# Side-chain changes in a nanobody against a tRNA methyltransferase

The target was tRNA (guanine-N(7)-)-methyltransferase from Verrucomicrobiota.

Target sequence: MDNAARTADYLSRRDSRLSALKTFLADSVPAKALSQLTFEIGCGHGHYLTAYAAAHPDAFCIGIDLLKDRIIRAGRKRDRAKLTNLLFLEAEAREFLDALPSLAALADIFILFSDPWPKRRHHKNRILQSDFLSALAAKTRPGARLCFRTDYAPYFSAAQATVASHSDWKVDASDSWPFELETVFQSRAASYQSLVARRASHLAT

Starting nanobody, numbered sequentially along the chain: QLQLVESGGGLVQAGGSMRLSCAASRNIISYSNGWHRQAPGKQRELVAKIFLGYTDYADSVKGRFTISRDNTKNTVYLQMNSLKVEDTAVYYCAAISFLTFEKYWGQGTQVTVSS

Predicted starting complex, target first:
Amino acid sequence: MDNAARTADYLSRRDSRLSALKTFLADSVPAKALSQLTFEIGCGHGHYLTAYAAAHPDAFCIGIDLLKDRIIRAGRKRDRAKLTNLLFLEAEAREFLDALPSLAALADIFILFSDPWPKRRHHKNRILQSDFLSALAAKTRPGARLCFRTDYAPYFSAAQATVASHSDWKVDASDSWPFELETVFQSRAASYQSLVARRASHLAT
Amino acid sequence: QLQLVESGGGLVQAGGSMRLSCAASRNIISYSNGWHRQAPGKQRELVAKIFLGYTDYADSVKGRFTISRDNTKNTVYLQMNSLKVEDTAVYYCAAISFLTFEKYWGQGTQVTVSS
């Protein structure tokens, strides 16, 4: 298979997955649940978001991860906890944002211990980039929180600088981490850093 | 994969009640569920859906039909009250996987409402 054929095959599979995700979100998830979503990018086996959803029964929570096996295990965790306000989906973050219906709005957003891509040539793969922050803000309620935590200091410094310079996000030193749960990564870390930012208001009422 | 089997259909007089059941071949907690119907010569239409405890209904059945789910029995129900002749259709159970987004259908059960 030549490079053009591989590219065409990849794009067709991506388009099919995106179409199925769009249809699922539009048809299956109720509008009132979509209007105030708590969202975790890179949810892993669902430890954090399952505990969050249990503690916040009025929130509707969606966790995404790229790995199907993680999502299956996360779904089993939700099922054992008998939660009705929690959904785990296999999705890429930008594709998920593109798939959201126009009435959907993100509330709290969590990104915990995402891949730091330590090699310079891979920094474009880091999730907290300026273009992603713009796409995220467009789907996020004014005043809603973006919550980022990592144990890789160079990535934290880059993320903090990118968020601080972004016109759609505001860091307020008085904001605290909204829901503390010791994850596997936190329990082994000698240190980690946390960032909370709020979606700026861009439109006059 | 997931198999869905409807039961409970049949003949009923207008104004009467009927309960449809949809038995699933496995645990359905990781699925969205719905009931659709297709009258002769018409397109299949959504009647009711249930998603993690949230319910929604077509306007034509609001207040008369109730969807529910029993996860311990892997069964979805449609309670139909105050039935009208225009409710006559084949009723289909549907499920959508949260994991694959694949949609599954039952074979359908006939509901006939006589005046």
């Amino acid at each position: 298979m030549d490079n053009a054929a591989r590219t065409a095959d990849y794009l067709s599979r991506r388009d099919s997955r995106l179409s199925a995700l769009k249809t699922f979100l539009a048809d299956s998830v109720p509008a009132k649940a979509l209007s105030q979503l708590t969202f975790e990018i890179g949810c892993g086996h669902g430890h954090y978001l399952t505990a969050y959803a249990a503690a916040h029964p009025d929130a509707f929570c969606i966790g995404i991860d790229l790995l199907k096996d993680r999502i299956i295990r996360a779904g089993r965790k939700r099922d054992r906890a008998k939660l009705t306000n929690l959904l785990f989906l296999e999705a890429e973050a930008r594709e998920f944002l593109d798939a959201l219906p126009s009435l959907a709005a993100l509330a709290d957003i969590f990104i915990l211990f995402s891949d730091p891509w330590p090699k310079r040539r891979h920094h474009k793969n880091r999730i907290l980039q300026s273009d992603f922050l713009s796409a995220l803000a467009a789907k996020t309620r004014p005043g809603a929180r973006l919550c980022f935590r990592t144990d890789y200091a160079p990535y934290f410094s880059a993320a903090q600088a990118t968020v601080a310079s972004h016109s759609d996000w505001k860091v307020d030193a008085s904001d605290s981490w909204p829901f503390e749960l010791e994850t596997v990564f936190q329990s082994r870390a000698a240190s980690y850093q946390s960032l909370v930012a709020r979606r700026a208001s861009h439109l006059a009422t | 994969q997931l198999q869905l089997v409807e039961s409970g259909g049949g003949l009923v007089q207008a104004g009467g009640s009927m309960r449809l059941s949809c038995a699933a071949s496995r645990n359905i907690i990781s699925y969205s569920n719905g009931w659709h119907r297709q009258a002769p010569g018409k397109q299949r239409e959504l009647v009711a859906k249930i998603f993690l405890g949230y319910t929604d209904y077509a306007d034509s059945v609001k207040g008369r039909f109730t969807i529910s789910r029993d996860n311990t029995k892997n069964t979805v129900y449609l309670q139909m009250n105050s039935l009208k002749v225009e409710d006559t259709a084949v009723y289909y159970c549907a499920a959508i996987s949260f994991l694959t987004f694949e949609k599954y259908w039952g074979q359908g059960t006939q509901v006939t409402v006589s005046s």

All structures and effects described here were computed rather than measured, and real binding may differ.

Step 1. Changing binder isoleucine 29 to tyrosine and glycine 53 to lysine was worth a look, because it improved predicted binding. In CDR1, Tyr29 still lay against target Asp79 and added a hydrogen bond to the backbone of target Leu83. In CDR2, Lys53 reached target Thr84, where glycine had made no lasting contact. Either change could have helped, and the variant became the parent sequence.

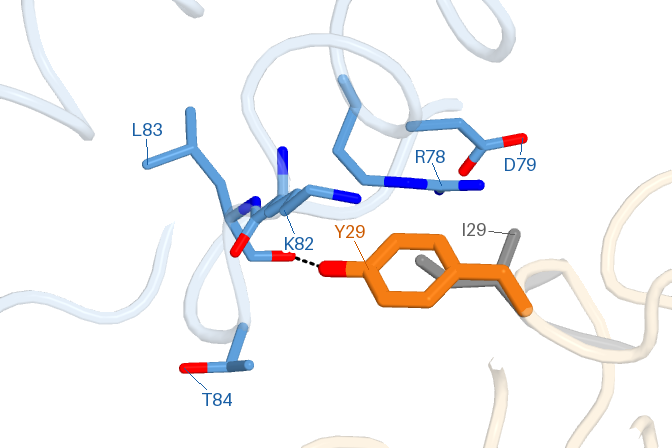
Isoleucine 29 to tyrosine near target Asp79 and Leu83, with the old side chain gray, the new one orange and target residues blue. Each close-up shows one of several predicted models, with close polar atoms joined by dashes; the text goes by what most predictions agree on, which may be fewer bonds.

Step 2. With serine 30 changed to aspartate and phenylalanine 51 to isoleucine, predicted binding strength was higher than for the parent sequence. Ser30 had hydrogen-bonded to target Arg78 and Asp79, whereas Asp30 formed a salt bridge with Arg78, perhaps outweighing the like charge of Asp79. The smaller Ile51 kept target Ser28, Pro30 and Leu87 but gave up Val29 and Phe60. Both changes were carried forward.

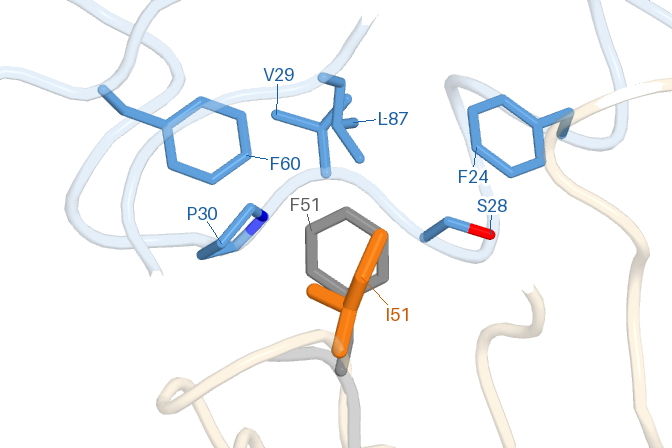
Phenylalanine 51 to isoleucine, with target Ser28, Pro30, Phe60 and Leu87.

Step 3. The tyrosine 29 to isoleucine mutant was expected to bind more avidly than the parent sequence. By this stage Tyr29 had no stable hold on the target, and restoring isoleucine brought back packing against target Asp79. The compact side chain probably fitted this background better, and it was kept.

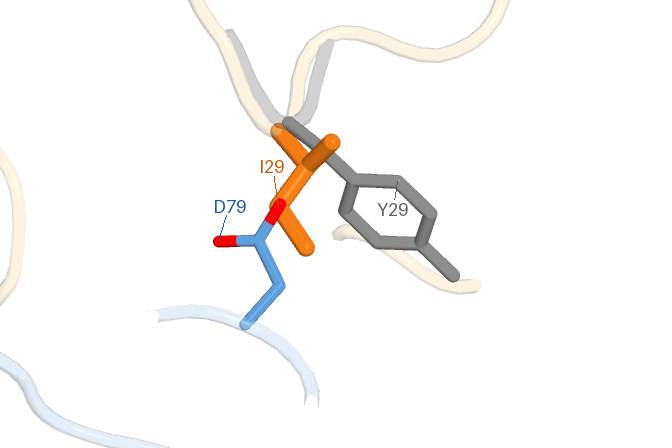
Tyrosine 29 to isoleucine beside target Asp79.

Step 4. Changing leucine 52 to isoleucine and phenylalanine 98 to methionine merited a look, because it hardly moved predicted binding. Leu52 had lain along target residues Thr84 to Leu87, while Ile52 met Arg78 and Thr84. In CDR3, Met98 kept target Phe24 but lost Arg78 and Leu87. Both replacements were hydrophobic, which may explain the tolerance, but neither was kept.

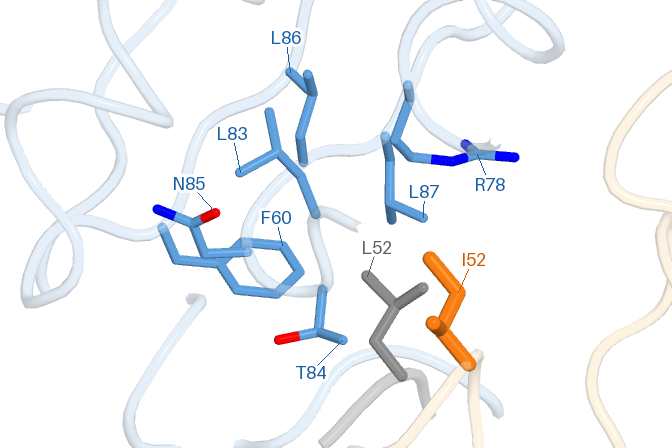
Leucine 52 to isoleucine, with target Arg78 and Thr84 through Leu87.

Step 5. For the aspartate 56 to phenylalanine variant, modelled binding seemed far weaker than for the parent sequence. Asp56 had rested on target Pro30 and Ala31 and hydrogen-bonded to the Ala31 backbone. A bulky phenyl ring cannot supply that bond, a plausible cause, although the variant could not be placed reliably on the target. Asp56 stayed.

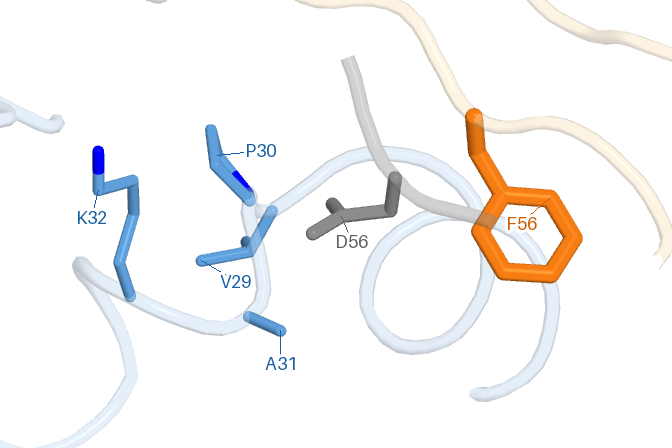
Aspartate 56 to phenylalanine near target Pro30 and Ala31.

Step 6. The mutant with isoleucine 51 changed to leucine and leucine 52 to phenylalanine was expected to bind much as the parent sequence did. Leu51 kept target Pro30 and Leu87 and traded Ser28 for Val29 and Phe60. Phe52 kept target Thr84 and Leu87 and traded Asn85 and Leu86 for Arg78. This patch apparently accepted several hydrophobic shapes, and the parent sequence stood.

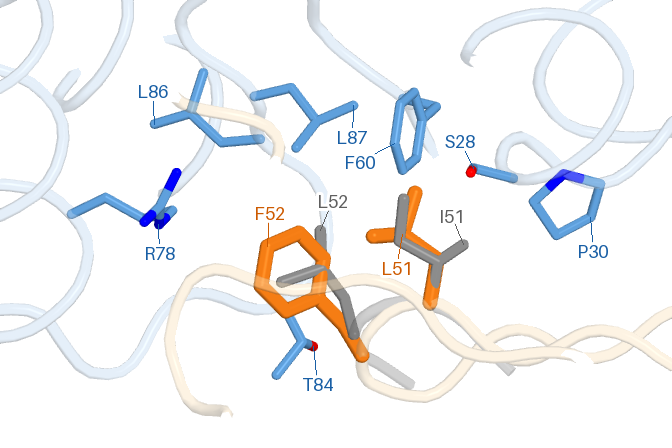
Isoleucine 51 to leucine and leucine 52 to phenylalanine, with target Pro30, Phe60, Thr84 and Leu87.

Step 7. Changing lysine 49 to histidine and isoleucine 51 to leucine deserved attention, because it greatly impaired predicted binding. Lys49 had hydrogen-bonded to the backbone of target Asp27 and Val29, but the shorter His49 bonded to Ser28 instead. Binder Leu51 and Asp56 both lost touch with target Pro30. Since Leu51 had been tolerated in step 6, histidine was the likelier cause, though neither change was kept.

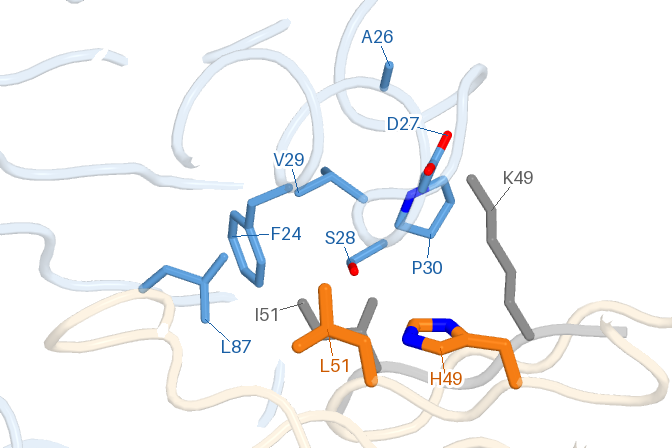
Lysine 49 to histidine and isoleucine 51 to leucine, with target Asp27 through Pro30.

Step 8. With serine 32 and phenylalanine 101 each changed to tryptophan, computed binding strength was far below that of the parent sequence. Ser32 had hydrogen-bonded to target Ser28, and Phe101 had nestled among target Ala20, Leu21, Phe24 and Leu89. Tryptophan may have crowded either site, but no trustworthy structure emerged to show this. The pair was dropped.

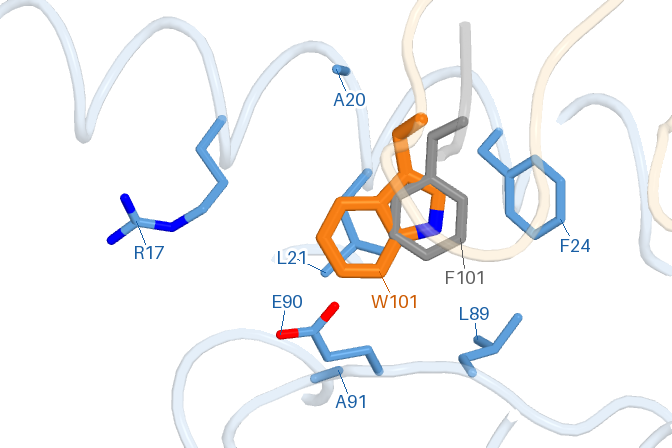
Phenylalanine 101 to tryptophan, with target Ala20, Leu21, Phe24 and Leu89.

Step 9. The lysine 53 to serine mutant was predicted to bind about as avidly as the parent sequence. Lys53 had hydrogen-bonded to the backbone of target Pro57 and leaned on Thr84. Serine kept the packing and bonded to target Thr84 instead, suggesting that neither length nor positive charge was essential here. Lys53 was retained.

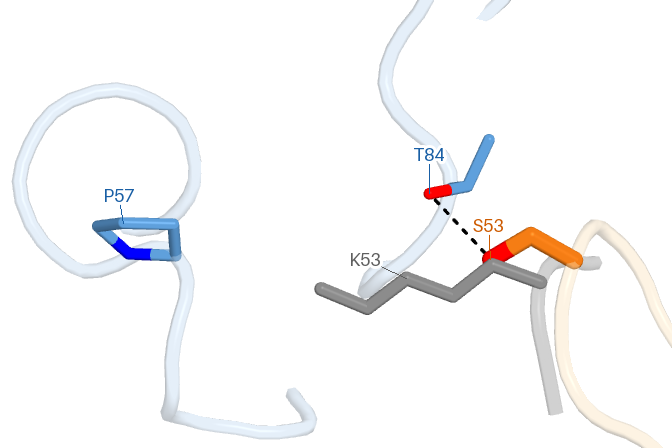
Lysine 53 to serine, with target Pro57 and Thr84.

Step 10. Changing aspartate 30 to asparagine and tyrosine 54 to phenylalanine was worth examining, because it impaired modelled binding. Neutral Asn30 made a hydrogen bond to target Arg78 in place of the salt bridge, while Phe54 preserved the ring's contacts with target Pro30, Phe60 and Asn85. The lost charge was a reasonable explanation, although the missing tyrosine hydroxyl could also have mattered. Neither change was adopted.

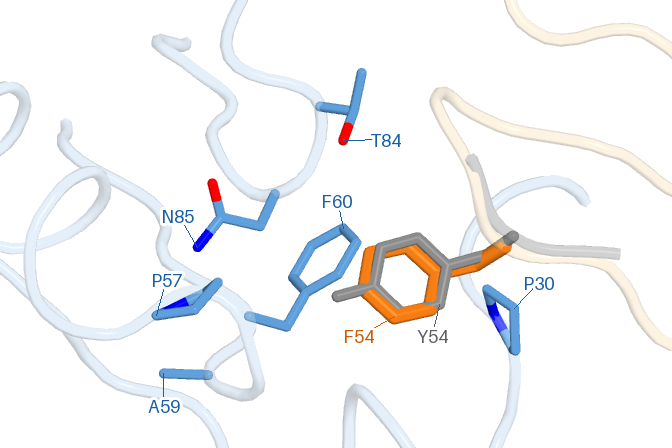
Tyrosine 54 to phenylalanine, with target Pro30, Phe60 and Asn85.

Step 11. With lysine 53 changed to glutamine and phenylalanine 98 to proline, predicted binding strength was much lower than for the parent sequence. Gln53 lacked the bond to target Pro57. Pro98 kept target Phe24 and gained a backbone hydrogen bond with Glu90, but lost Arg78 and Leu87. Similar losses had been tolerated in steps 4 and 9, so proline may have done harm by reshaping CDR3. Both changes were discarded.

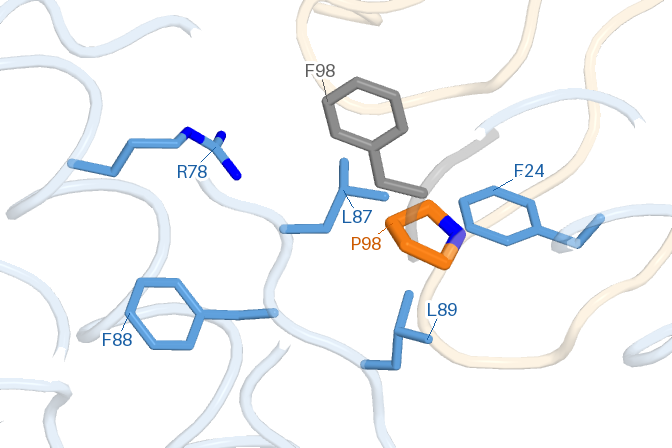
Phenylalanine 98 to proline, with target Phe24, Arg78 and Leu87.

Step 12. The lysine 49 to aspartate mutant was expected to bind far less avidly than the parent sequence. Asp49 only grazed target Asp27 and Ser28, and binder Asp56 came away from target Pro30 and Ala31. Aspartate's short side chain cannot donate lysine's hydrogen bonds to the target backbone, and target Asp27 may also have repelled it. This lone change isolated the importance of Lys49, which stayed.

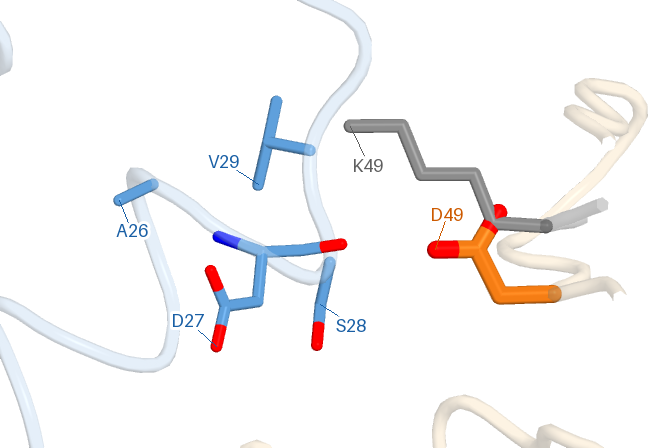
Lysine 49 to aspartate beside target Ala26 through Val29.

Step 13. Changing isoleucine 29 to valine and leucine 99 to tyrosine was worth a look, because it left predicted binding about level. The shorter Val29 only brushed target Asp79, whereas Tyr99 settled against target Ile71 and Ile72, which leucine had scarcely reached. A loss and a gain may have cancelled, or both may have mattered little. The parent sequence was kept.

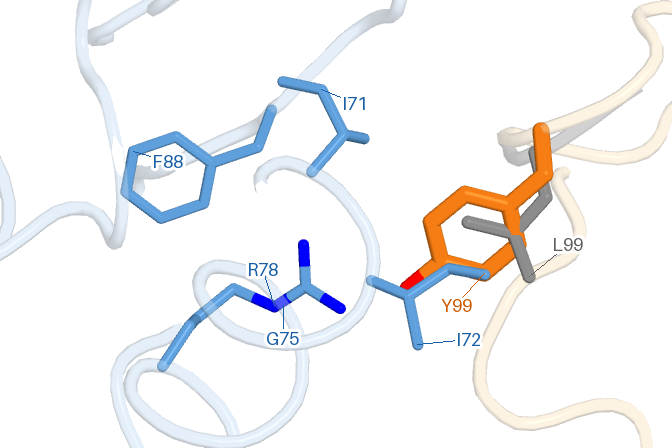
Leucine 99 to tyrosine near target Ile71 and Ile72.

Step 14. With lysine 53 changed to aspartate and isoleucine 96 to proline, computed binding seemed weaker than for the parent sequence. Asp53 still touched target Thr84 but made no bond to Pro57, and Pro96 kept target Phe24 but lost Asp27. Binder Asp30 also switched its salt bridge from target Arg78 to Arg76, suggesting a wider shift. The effects could not be separated, and neither change was kept.

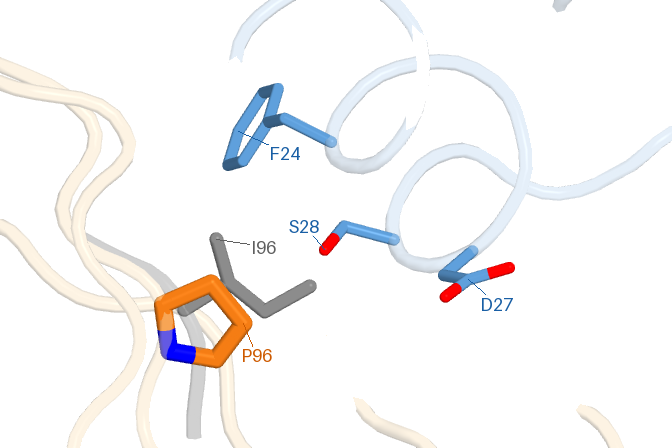
Isoleucine 96 to proline, with target Phe24, Asp27 and Ser28.

Step 15. The mutant with tyrosine 54 changed to arginine and isoleucine 96 to tyrosine was predicted to bind much less avidly than the parent sequence. Arg54 held target Pro30 but lost Phe60 and Asn85, while Tyr96 held target Phe24 but lost Asp27. The links from CDR1 to target Arg78 and Ser28 also broke. Removing one ring or adding the other may have displaced the binder, and the pair was set aside.

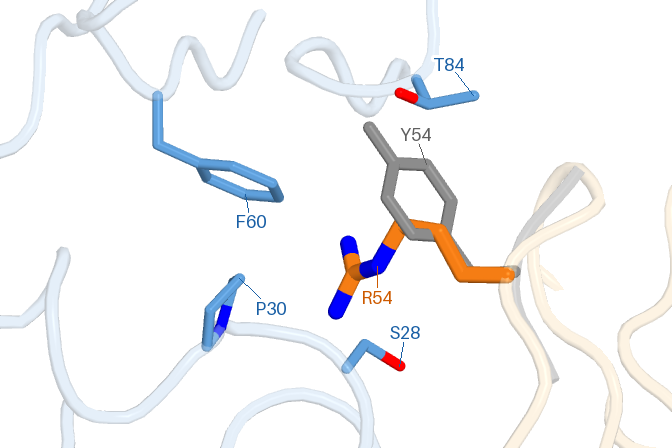
Tyrosine 54 to arginine near target Pro30 and Phe60, with the old binder laid onto the new pose.

Step 16. Changing serine 32 to aspartate and phenylalanine 101 to glycine merited attention, because it severely impaired predicted binding. The variant's placement was too uncertain to interpret. Glycine removed the ring that had covered the hydrophobic patch around target Phe24, and aspartate put a charge where serine had bonded to target Ser28. Either could have been costly, and both were rejected.

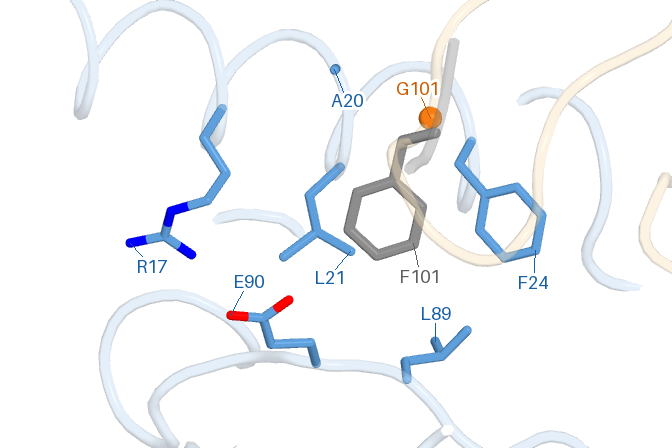
Phenylalanine 101 to glycine near target Leu21, Phe24 and Leu89, with the variant laid onto the earlier design's pose.

Step 17. With lysine 49 changed to glutamate and phenylalanine 98 to isoleucine, modelled binding strength was far lower than for the parent sequence. No dependable complex was obtained. Glutamate, like aspartate, could not replace lysine's bonds to target Asp27 and Val29, which fitted step 12, though losing the ring against target Phe24 may have contributed. The parent sequence stood.

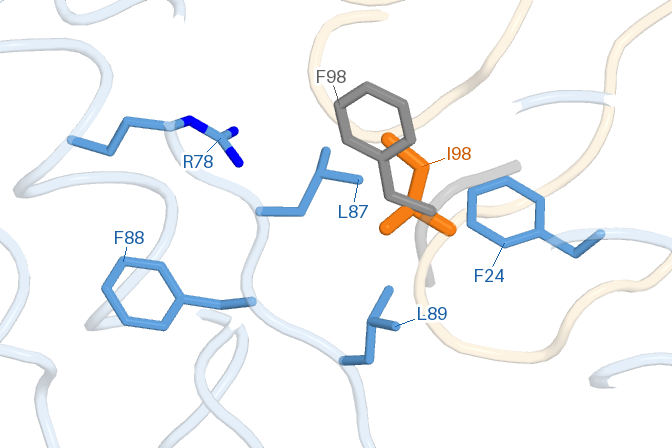
Phenylalanine 98 to isoleucine, with target Phe24, Arg78 and Leu87.

Step 18. The mutant with isoleucine 29 changed to serine and serine 32 to glycine was expected to bind far less avidly than the parent sequence. Ser29 replaced packing on target Asp79 with a hydrogen bond, and Gly32 lost the bond to target Ser28. Binder Lys49 and Asp56 also lost their bonds to target Val29 and Ala31, respectively, so these CDR1 side chains may have helped hold CDR2 against the target. Neither change was kept.

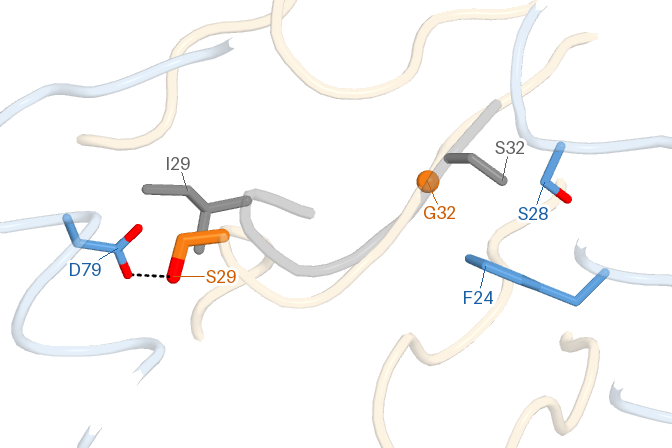
Isoleucine 29 to serine and serine 32 to glycine, with target Phe24, Ser28 and Asp79.

The best design was the one from step 3, predicted to bind far better than the start. It carried serine 30 to aspartate, phenylalanine 51 to isoleucine and glycine 53 to lysine.

Final sequence: QLQLVESGGGLVQAGGSMRLSCAASRNIIDYSNGWHRQAPGKQRELVAKIILKYTDYADSVKGRFTISRDNTKNTVYLQMNSLKVEDTAVYYCAAISFLTFEKYWGQGTQVTVSS

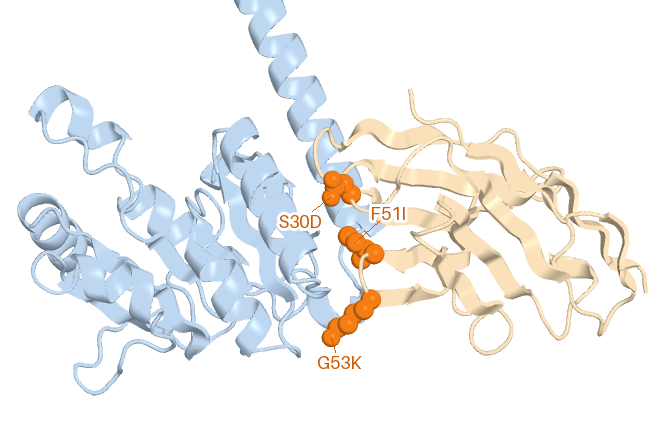
The whole final complex, with the target pale blue, the binder pale orange and side chains that differ from the start as orange spheres.

The predictions favored a binder that hydrogen-bonded to the target backbone between Asp27 and Ala31. Single changes supported the long, positive donor Lys49 and the small acceptor Asp56 most directly. Paired changes also pointed to a small hydroxyl side chain at binder position 32, facing target Ser28, and a negative charge at position 30, facing target Arg78.

Around these polar anchors, the predictions favored hydrophobic packing. Binder Ile96, Phe98 and Phe101 gathered on target Phe24, while binder Ile51, Leu52 and an aromatic ring at 54 covered target Pro30, Phe60 and Leu87. Isoleucine was preferred to tyrosine at binder position 29. There was room for other hydrophobic residues at 51, 52, 98 and 99, and for serine at 53.

The clearest things to avoid were an acidic residue at binder position 49 and a bulky ring at 56. On the less certain evidence of paired changes, the predictions also disfavored proline at 96 or 98, arginine at 54 together with tyrosine at 96, and either enlarging or removing the side chains at 32 and 101.